Client: Which surface of the target does this nanobody cover?

Consultant: The target is an anti-sigma factor antagonist from Sphaerisporangium. The binder lies across two helices and an adjoining loop, where small and nonpolar side chains are bordered by charged ones. All structures and binding effects here are computed predictions, with no measurements behind them.

Client: The target sequence is: MDLHLTVQADSTVLRVRGDVDISCSPELRERLLAALEPPRPRLDVDLSEVTFMDASGVAALMAARRRSLRLGGGVCLVSPSSSVRRVLEASGLGSRFPVRLVAAPEPAPPGAKARQASYGASG

The starting binder is: EVQLVESGGGLVQPGGSLTLSCAASGFTTPIKFNAWYRQAPGKKRELVAYIFDDGDTAYMKSVKGRFTISRDNAKNSVYLQMNSLRAEDTAVYYCAASSGPDRKAYWGQGTLVTVSS

Co-folded model of the target and the binder:
Amino acid sequence: MDLHLTVQADSTVLRVRGDVDISCSPELRERLLAALEPPRPRLDVDLSEVTFMDASGVAALMAARRRSLRLGGGVCLVSPSSSVRRVLEASGLGSRFPVRLVAAPEPAPPGAKARQASYGASG
Amino acid sequence: EVQLVESGGGLVQPGGSLTLSCAASGFTTPIKFNAWYRQAPGKKRELVAYIFDDGDTAYMKSVKGRFTISRDNAKNSVYLQMNSLRAEDTAVYYCAASSGPDRKAYWGQGTLVTVSS
Repeated sequence: MDLHLTVQADSTVLRVRGDVDISCSPELRERLLAALEPPRPRLDVDLSEVTFMDASGVAALMAARRRSLRLGGGVCLVSPSSSVRRVLEASGLGSRFPVRLVAAPEPAPPGAKARQASYGASG
Repeated sequence: EVQLVESGGGLVQPGGSLTLSCAASGFTTPIKFNAWYRQAPGKKRELVAYIFDDGDTAYMKSVKGRFTISRDNAKNSVYLQMNSLRAEDTAVYYCAASSGPDRKAYWGQGTLVTVSS
């Protein structure tokens, strides 16, 4: 699981890549809650590159949702992958999250010499 | 060695109650997340209830109001109180835990709950 944080004017975007299961869900929860500090009541979670998520990942998202609502904001899921959509439906919690669909990031153009850095994705 | 040991499963009549227990040992860092999962015959394993170390809890829709998860930090134990049991609650129940820093999931061996008249 890889995480990348981007802070915008009135919101924060946390991008999640890879597999999310019980082994890393406590870390995901801590990072989601930290993204609301200083009080930034709105959080966008980009789930477009999540290859697998189980119900423990949904648990982490629910914790962030509860904290964000107490701060007067909310959690929006950006482009959740099919694995994320499937687990949200199975848990019965899909209606708890607004979803925003964004076009997938374009792949690097053919012939680009720059190697994508491995220190975390940038958008 | 990290171990999770479930107990409290058994045969119970519809409308009855059971308390499942899960005792954890061998953790070197605090447990941050505990959960109960279940798997009925021919079904996928599903999350029943979870609790984080700060007491944050939730339940799957079909058990909300009937089941209660709780945690005893002094005993490194988590419990599932199951009330108003129904035939569809019949499953093997698994305890799961994670501390986070080691990025490992730990599972118990499971305890069978059978709800039958």

Numbering each chain sequentially, what touches what?

Consultant: In CDR1, binder Phe33 rests against target Ile22, Pro26 and Ser56. In CDR2, binder Tyr50 and Phe52 cover target Ala59, while two aspartates pair with target arginines. CDR3 lies along target Ile22 and Ser23. Each step is compared with the parent, the best design so far.

Client: Which way does binding move with Asn34→Met in CDR1?

Consultant: Sharply downward, in the prediction. Binder Asn34 has no steady target contact, yet the methionine variant cannot be placed reliably on the target. The contacts do not explain this, and the parent stays.

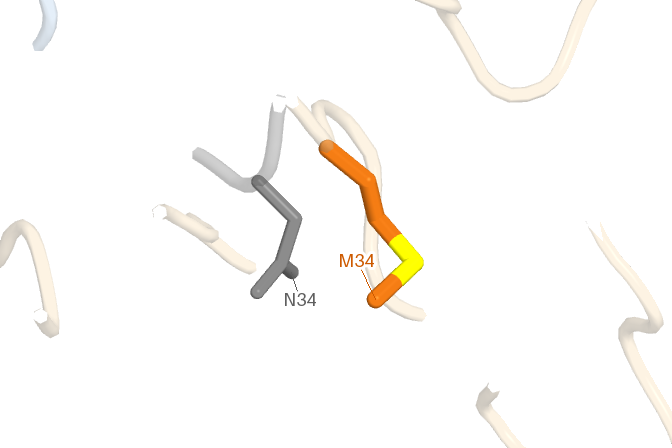
Binder Asn34→Met, with the old side chain gray and the new one orange; target residues, blue in close-ups, are too distant to appear. Here and below, any dashes link polar atoms that lie close in one sampled model; the text goes by what most predictions agree on, which may be fewer bonds.

Client: Would Phe33→Leu with Ala96→Ile bind less well than the parent?

Consultant: Yes, far less well, with no dependable binding geometry predicted. Leucine replaces the ring that meets target Ile22, Pro26 and Ser56, while isoleucine enlarges a CDR3 residue that just grazes Ile22. Either could spoil the fit.

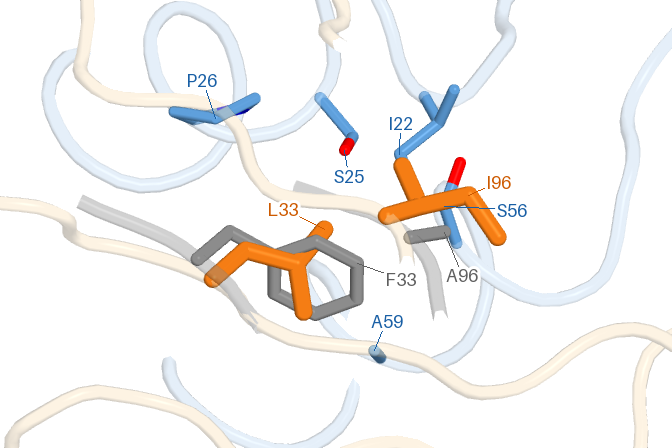
Binder Phe33→Leu and Ala96→Ile, with target Ile22, Pro26 and Ser56.

Client: Is Lys32→Trp with Arg103→Lys a gain or a loss?

Consultant: A large predicted loss, leaving the binder's position uncertain. Binder Lys32 in CDR1 touches target Pro26 and forms a salt bridge with Glu30, which tryptophan cannot do. In CDR3, Arg103 pairs with target Glu27 and hydrogen-bonds to the Met1 backbone; lysine keeps the charge but may not span both partners. Neither swap can be singled out.

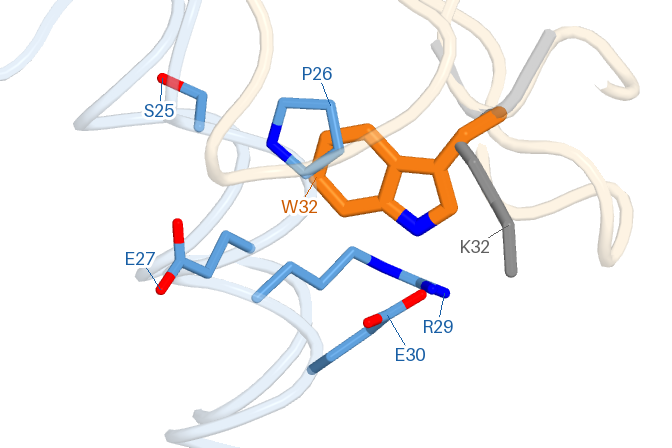
Binder Lys32→Trp, laid onto the parent's pose, near target Pro26, Glu27 and Glu30.

Client: If we swap in Ala58→Val in CDR2, does the binder hold on any differently?

Consultant: Yes, it is predicted to lose much of its hold. Binder Ala58 makes no lasting target contact, and the variant has no trustworthy placement. A branched side chain may not fit this arrangement.

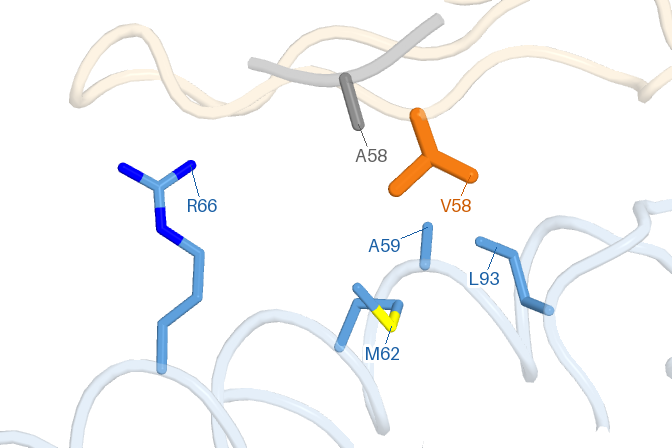
Binder Ala58→Val, with target Ala59, Met62, Arg66 and Leu93.

Client: True or false: Thr57→Leu would outperform the parent.

Consultant: True, it is predicted to bind better, and Leu57 is carried forward. This CDR2 position becomes larger and nonpolar, but neither residue steadily touches the target, so the contacts offer no explanation.

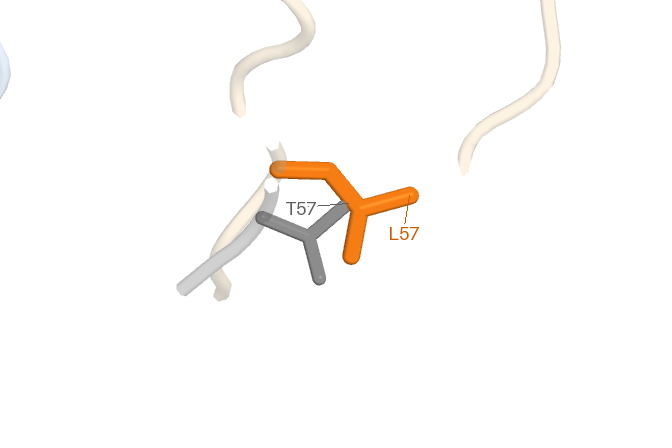
Binder Thr57→Leu, with no target residue near enough to draw.

Client: What direction does binding take with Lys32→Leu and Lys104→His?

Consultant: Predicted binding deteriorates greatly, and no clear complex emerges. Leucine cannot keep binder Lys32's salt bridge to target Glu30, whereas Lys104 in CDR3 only brushes target Ser23. Losing positive charge may matter, but the two swaps cannot be separated.

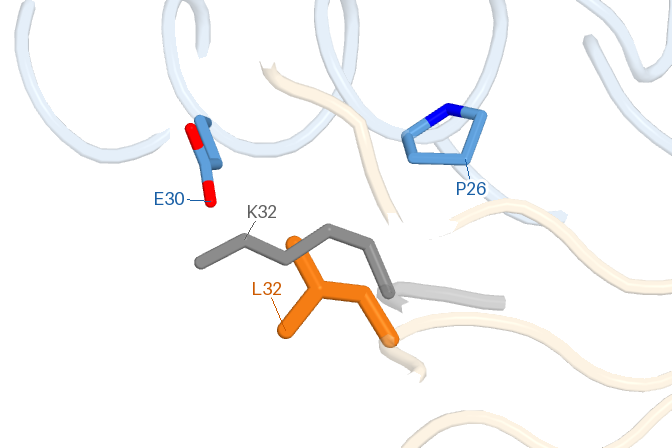
Binder Lys32→Leu beside target Pro26 and Glu30.

Client: Would binder Asp54→Ser bind less well?

Consultant: Yes, it is expected to, so the aspartate stays. Its salt bridge from CDR2 to target Arg29 becomes a hydrogen bond. A neutral hydroxyl is probably a poorer partner for arginine than a carboxylate.

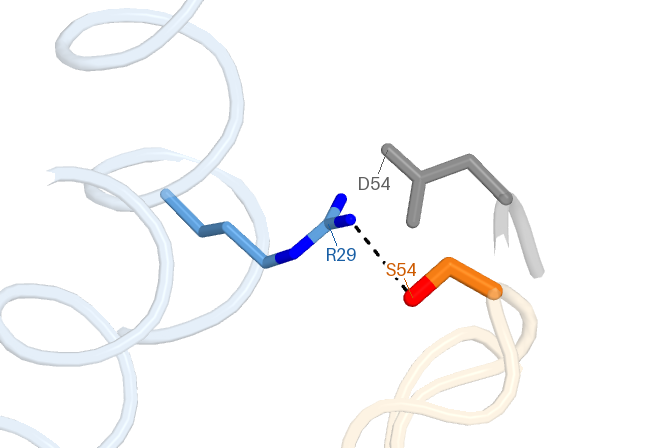
Binder Asp54→Ser beside target Arg29.

Client: With Leu57 in place, is Ala58→Val a gain or a loss?

Consultant: Again a large computed loss. Binder Ala58 still lacks a steady partner, and the valine variant finds no convincing position. Changing its neighbor has not made the extra bulk acceptable.

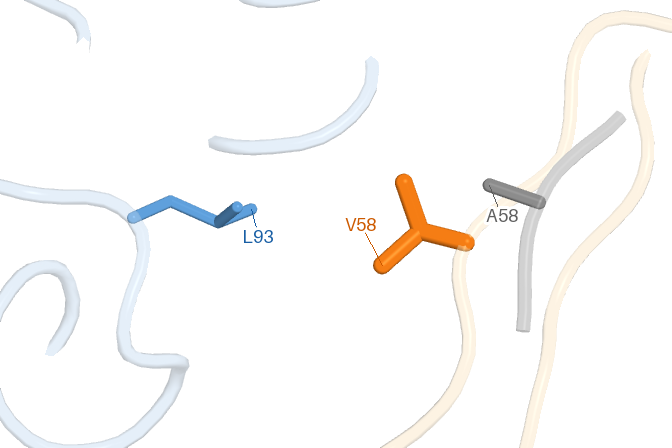
Binder Ala58→Val near target Leu93.

Client: Does Tyr50→Asp change the binder's hold?

Consultant: Yes, the modelled hold is far weaker, with no reliable docking. Binder Tyr50 lays its ring against target Ala59. Aspartate is shorter and charged, so it probably gives up that packing and sets a carboxylate beside a methyl group, which offers nothing in return for the water it would shed.

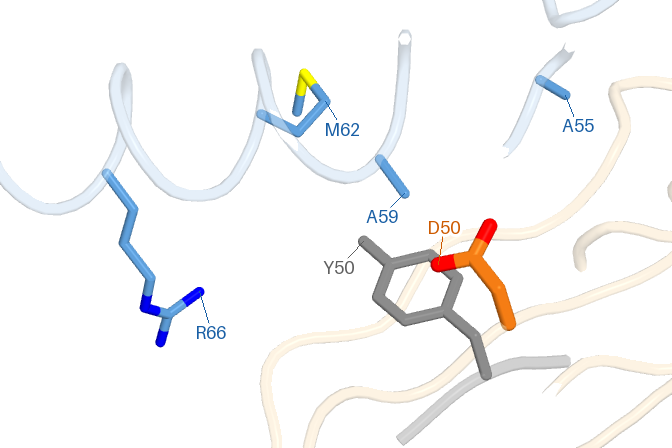
Binder Tyr50→Asp, with target Ala55, Ala59, Met62 and Arg66.

Client: True or false: Phe33→Ala would outperform the parent.

Consultant: True, predicted binding improves, and this becomes the parent. The phenylalanine presses against target Ile22, Pro26 and Ser56; alanine only skims the first two. Binder Ala105 also stops packing against Ile22. However, framework residue Tyr37 gains a hydrogen bond to target Asp54, and binder Leu47 and Tyr50 now meet target Ser56. Removing the ring seems to let the binder settle differently, bringing other side chains into play.

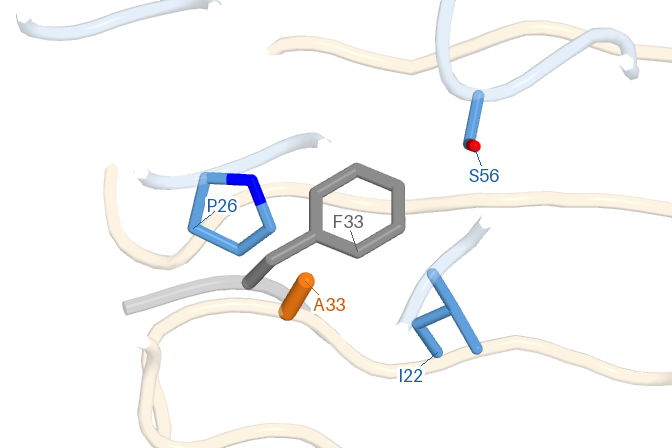
Binder Phe33→Ala, with target Ile22, Pro26 and Ser56.

Client: With Ala33 in place, which way does Ala58→Val move binding?

Consultant: Strongly upward in the prediction, and the valine is kept. In this parent, binder Ala58 already touches target Ala59, and valine extends that contact to target Val58 and Leu93, a nonpolar patch suited to its methyl groups. Elsewhere, binder Phe52 meets target Ser25, binder Asp53 pairs with target Arg29, and framework Lys61 hydrogen-bonds to the backbone of target Glu89. Binder Lys32 loses its salt bridge, and Leu47 leaves target Ala55 and Ser56. The same swap fares badly in both parents with Phe33, so the smaller Ala33 probably allows a seating in which valine fits.

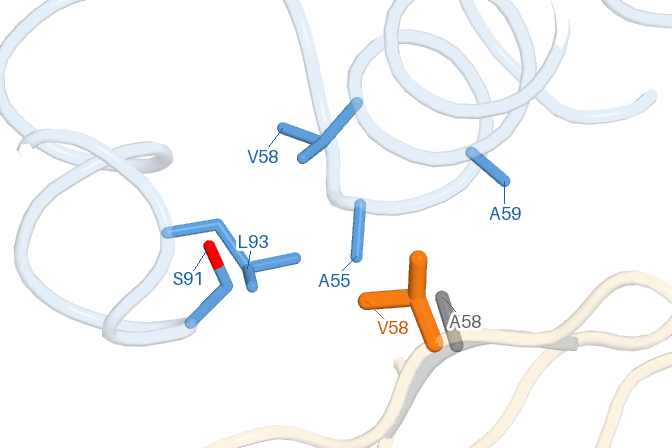
Binder Ala58→Val, with target Val58, Ala59 and Leu93.

Client: Would Ser98→Trp bind less well than the parent?

Consultant: Yes, far less well by the computation, which cannot settle where the binder sits. Ser98 in CDR3 nestles against target Ile22 and hydrogen-bonds to its backbone. A bulky indole probably has no room so close to that loop.

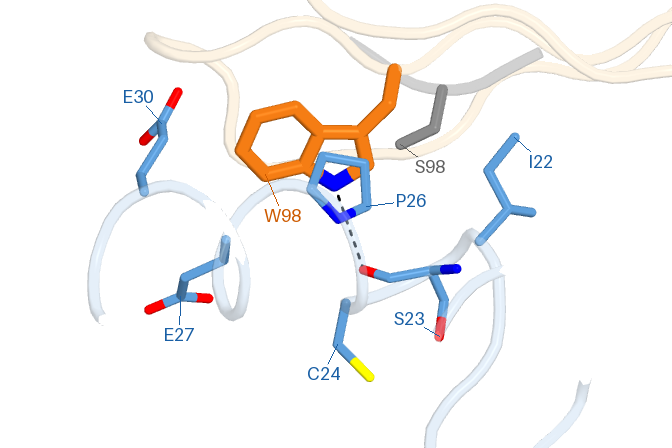
Binder Ser98→Trp, with target Ile22, Ser23 and Pro26.

Client: Is Asn34→Met with Leu57→Thr a gain or a loss, in your view?

Consultant: Seemingly a gain, as modelled, and both swaps are carried forward. Binder position 34 only grazes target Ile22 with either side chain, and position 57, now threonine again, still has no steady partner. The differences lie elsewhere: binder Ala33 closes onto target Ile22, Leu47 regains target Ala55, and Phe52 shifts from target Ser25 and Ala59 to Pro26. Binder Tyr50 loses a hydrogen bond to target Ser25. Neither swap can take the credit alone. Methionine is a large predicted loss in the starting design, so its effect appears to depend on the residues around it.

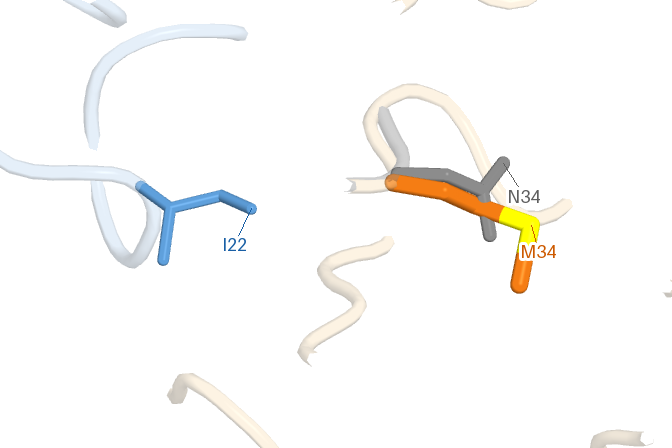
Binder Asn34→Met near target Ile22.

Client: If we swap in binder Val58→Trp, does it hold the target any differently?

Consultant: Yes, it is expected to lose some hold, so valine stays. Valine touches target Ala59 and Leu93; tryptophan keeps Ala59 but trades Leu93 for Ala55. Binder Met60 leaves target Ala90, and Lys61 loses its bond to the target Glu89 backbone. Binder Lys32 regains its salt bridge and Ala33 moves from target Ile22 to Pro26, apparently without making up the difference. The large ring may tilt the framework away from the target.

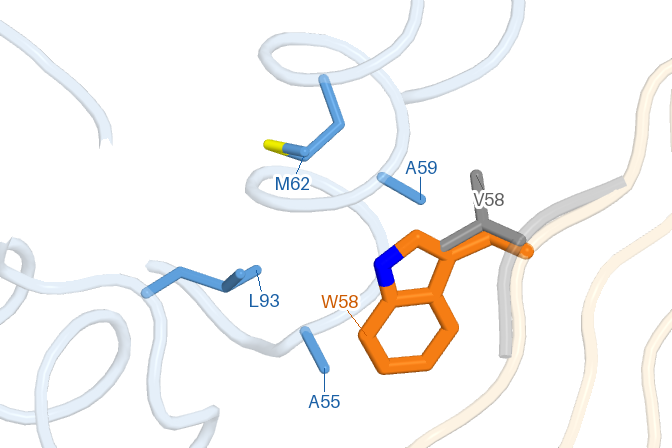
Binder Val58→Trp, with the parent laid onto the new pose, near target Ala55, Ala59, Met62 and Leu93.

Client: True or false: Val58→Met with Gly100→Lys would outperform the parent.

Consultant: False, it is predicted to underperform. Methionine keeps target Ala59 and Leu93 and adds target Ala55 and Val58. In CDR3, glycine only skims target Ser23 and Pro26, whereas lysine forms a salt bridge with Glu30. Binder Tyr50 also regains its bond to target Ser25, while Lys61 stops packing against target Ala90. These mostly favorable contacts do not explain the loss. Holding two long, flexible side chains still may be costly, but neither swap is isolated.

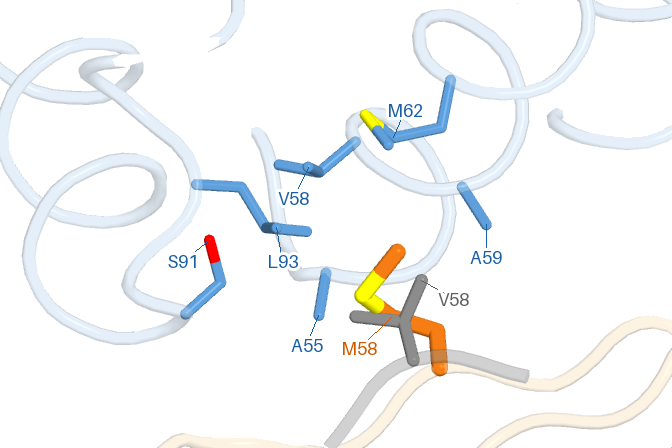
Binder Val58→Met, with target Ala55, Val58, Ala59 and Leu93.

Client: Which direction does binding take with Phe52→Asn and Ser98→Ala?

Consultant: Neither; predicted binding is about the same, and the parent stays. Binder Asn52 still leans on target Arg29 but lacks the ring's contact with Pro26. Binder Ala98 stays against target Ile22 without serine's hydrogen bonds to the Ile22 and Ser23 backbone. Meanwhile, binder Asp53 replaces Asp56 in a salt bridge to target Arg29. The ring and hydroxyl seem dispensable together, though the two swaps could offset each other.

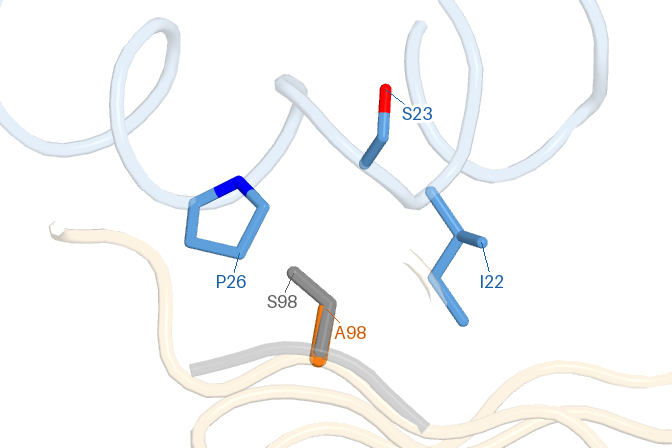
Binder Ser98→Ala, with target Ile22, Ser23 and Pro26.

Client: Would Ala96→Trp bind less well?

Consultant: Yes, far less well in the prediction, with no credible placement. Binder Ala96 only brushes target Ile22, but a light contact need not mean spare room. Tryptophan probably crowds the target loop or the binder's own side chains. That fits the loss with isoleucine here, although that variant carries a second swap.

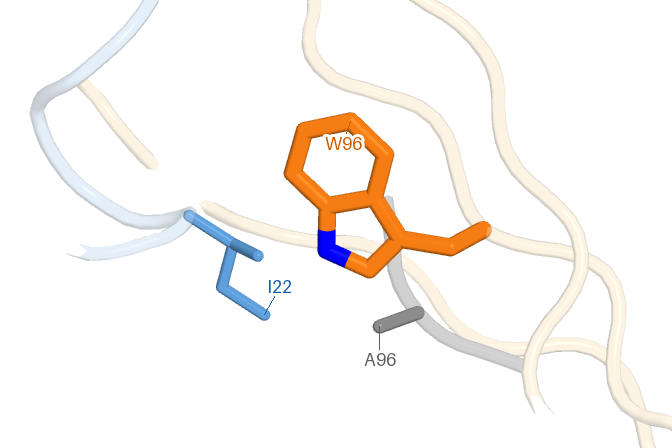
Binder Ala96→Trp near target Ile22.

Client: Which design ranks highest overall?

Consultant: The one carrying Phe33→Ala, Asn34→Met and Ala58→Val, with position 57 back at threonine. It is predicted to bind far better than the start, and its interface is modelled with confidence.

Its sequence is: EVQLVESGGGLVQPGGSLTLSCAASGFTTPIKAMAWYRQAPGKKRELVAYIFDDGDTVYMKSVKGRFTISRDNAKNSVYLQMNSLRAEDTAVYYCAASSGPDRKAYWGQGTLVTVSS

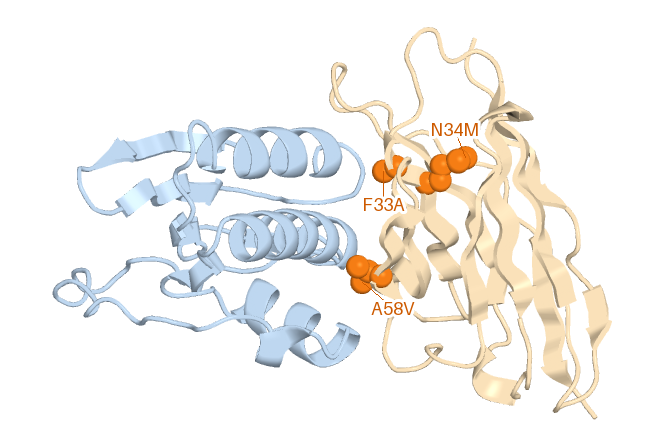
The whole final complex, with the target pale blue, the binder pale orange and the side chains that differ from the start as orange spheres.

Client: So what does this target want from a binder?

Consultant: The predictions favor a closely fitted nonpolar center. Binder Tyr50 supplies a ring over target Ile22, Ser56 and Ala59, with Leu47 alongside on target Ala55 and Ser56. Alanine suits binder position 33, and with it in place, a compact valine at 58 suits target Ala59 and Leu93. Binder Met34 is favored only in that setting, together with Thr57. Binder positions 96 and 98, beside the target's Ile22 loop, do best when small.

Around that center, the predictions favor matched charges: binder Asp54 and Asp56 toward target Arg29, Asp56 also toward Arg66, and binder Arg103 toward target Glu27. Of these, only binder Asp54 is supported by a single swap. Binder Lys32 is worth keeping, though its salt bridge comes and goes and it is only replaced in paired swaps. Framework Tyr37 reaches target Asp54, and Met60 and Lys61 cover the target from Glu89 to Gly92, but no step varies them.

The predictions argue against tryptophan at binder positions 58, 96 or 98, aspartate at 50, and losing the charge at 54. They favor fit over sheer contact, and a side chain's fit can change with the parent that carries it.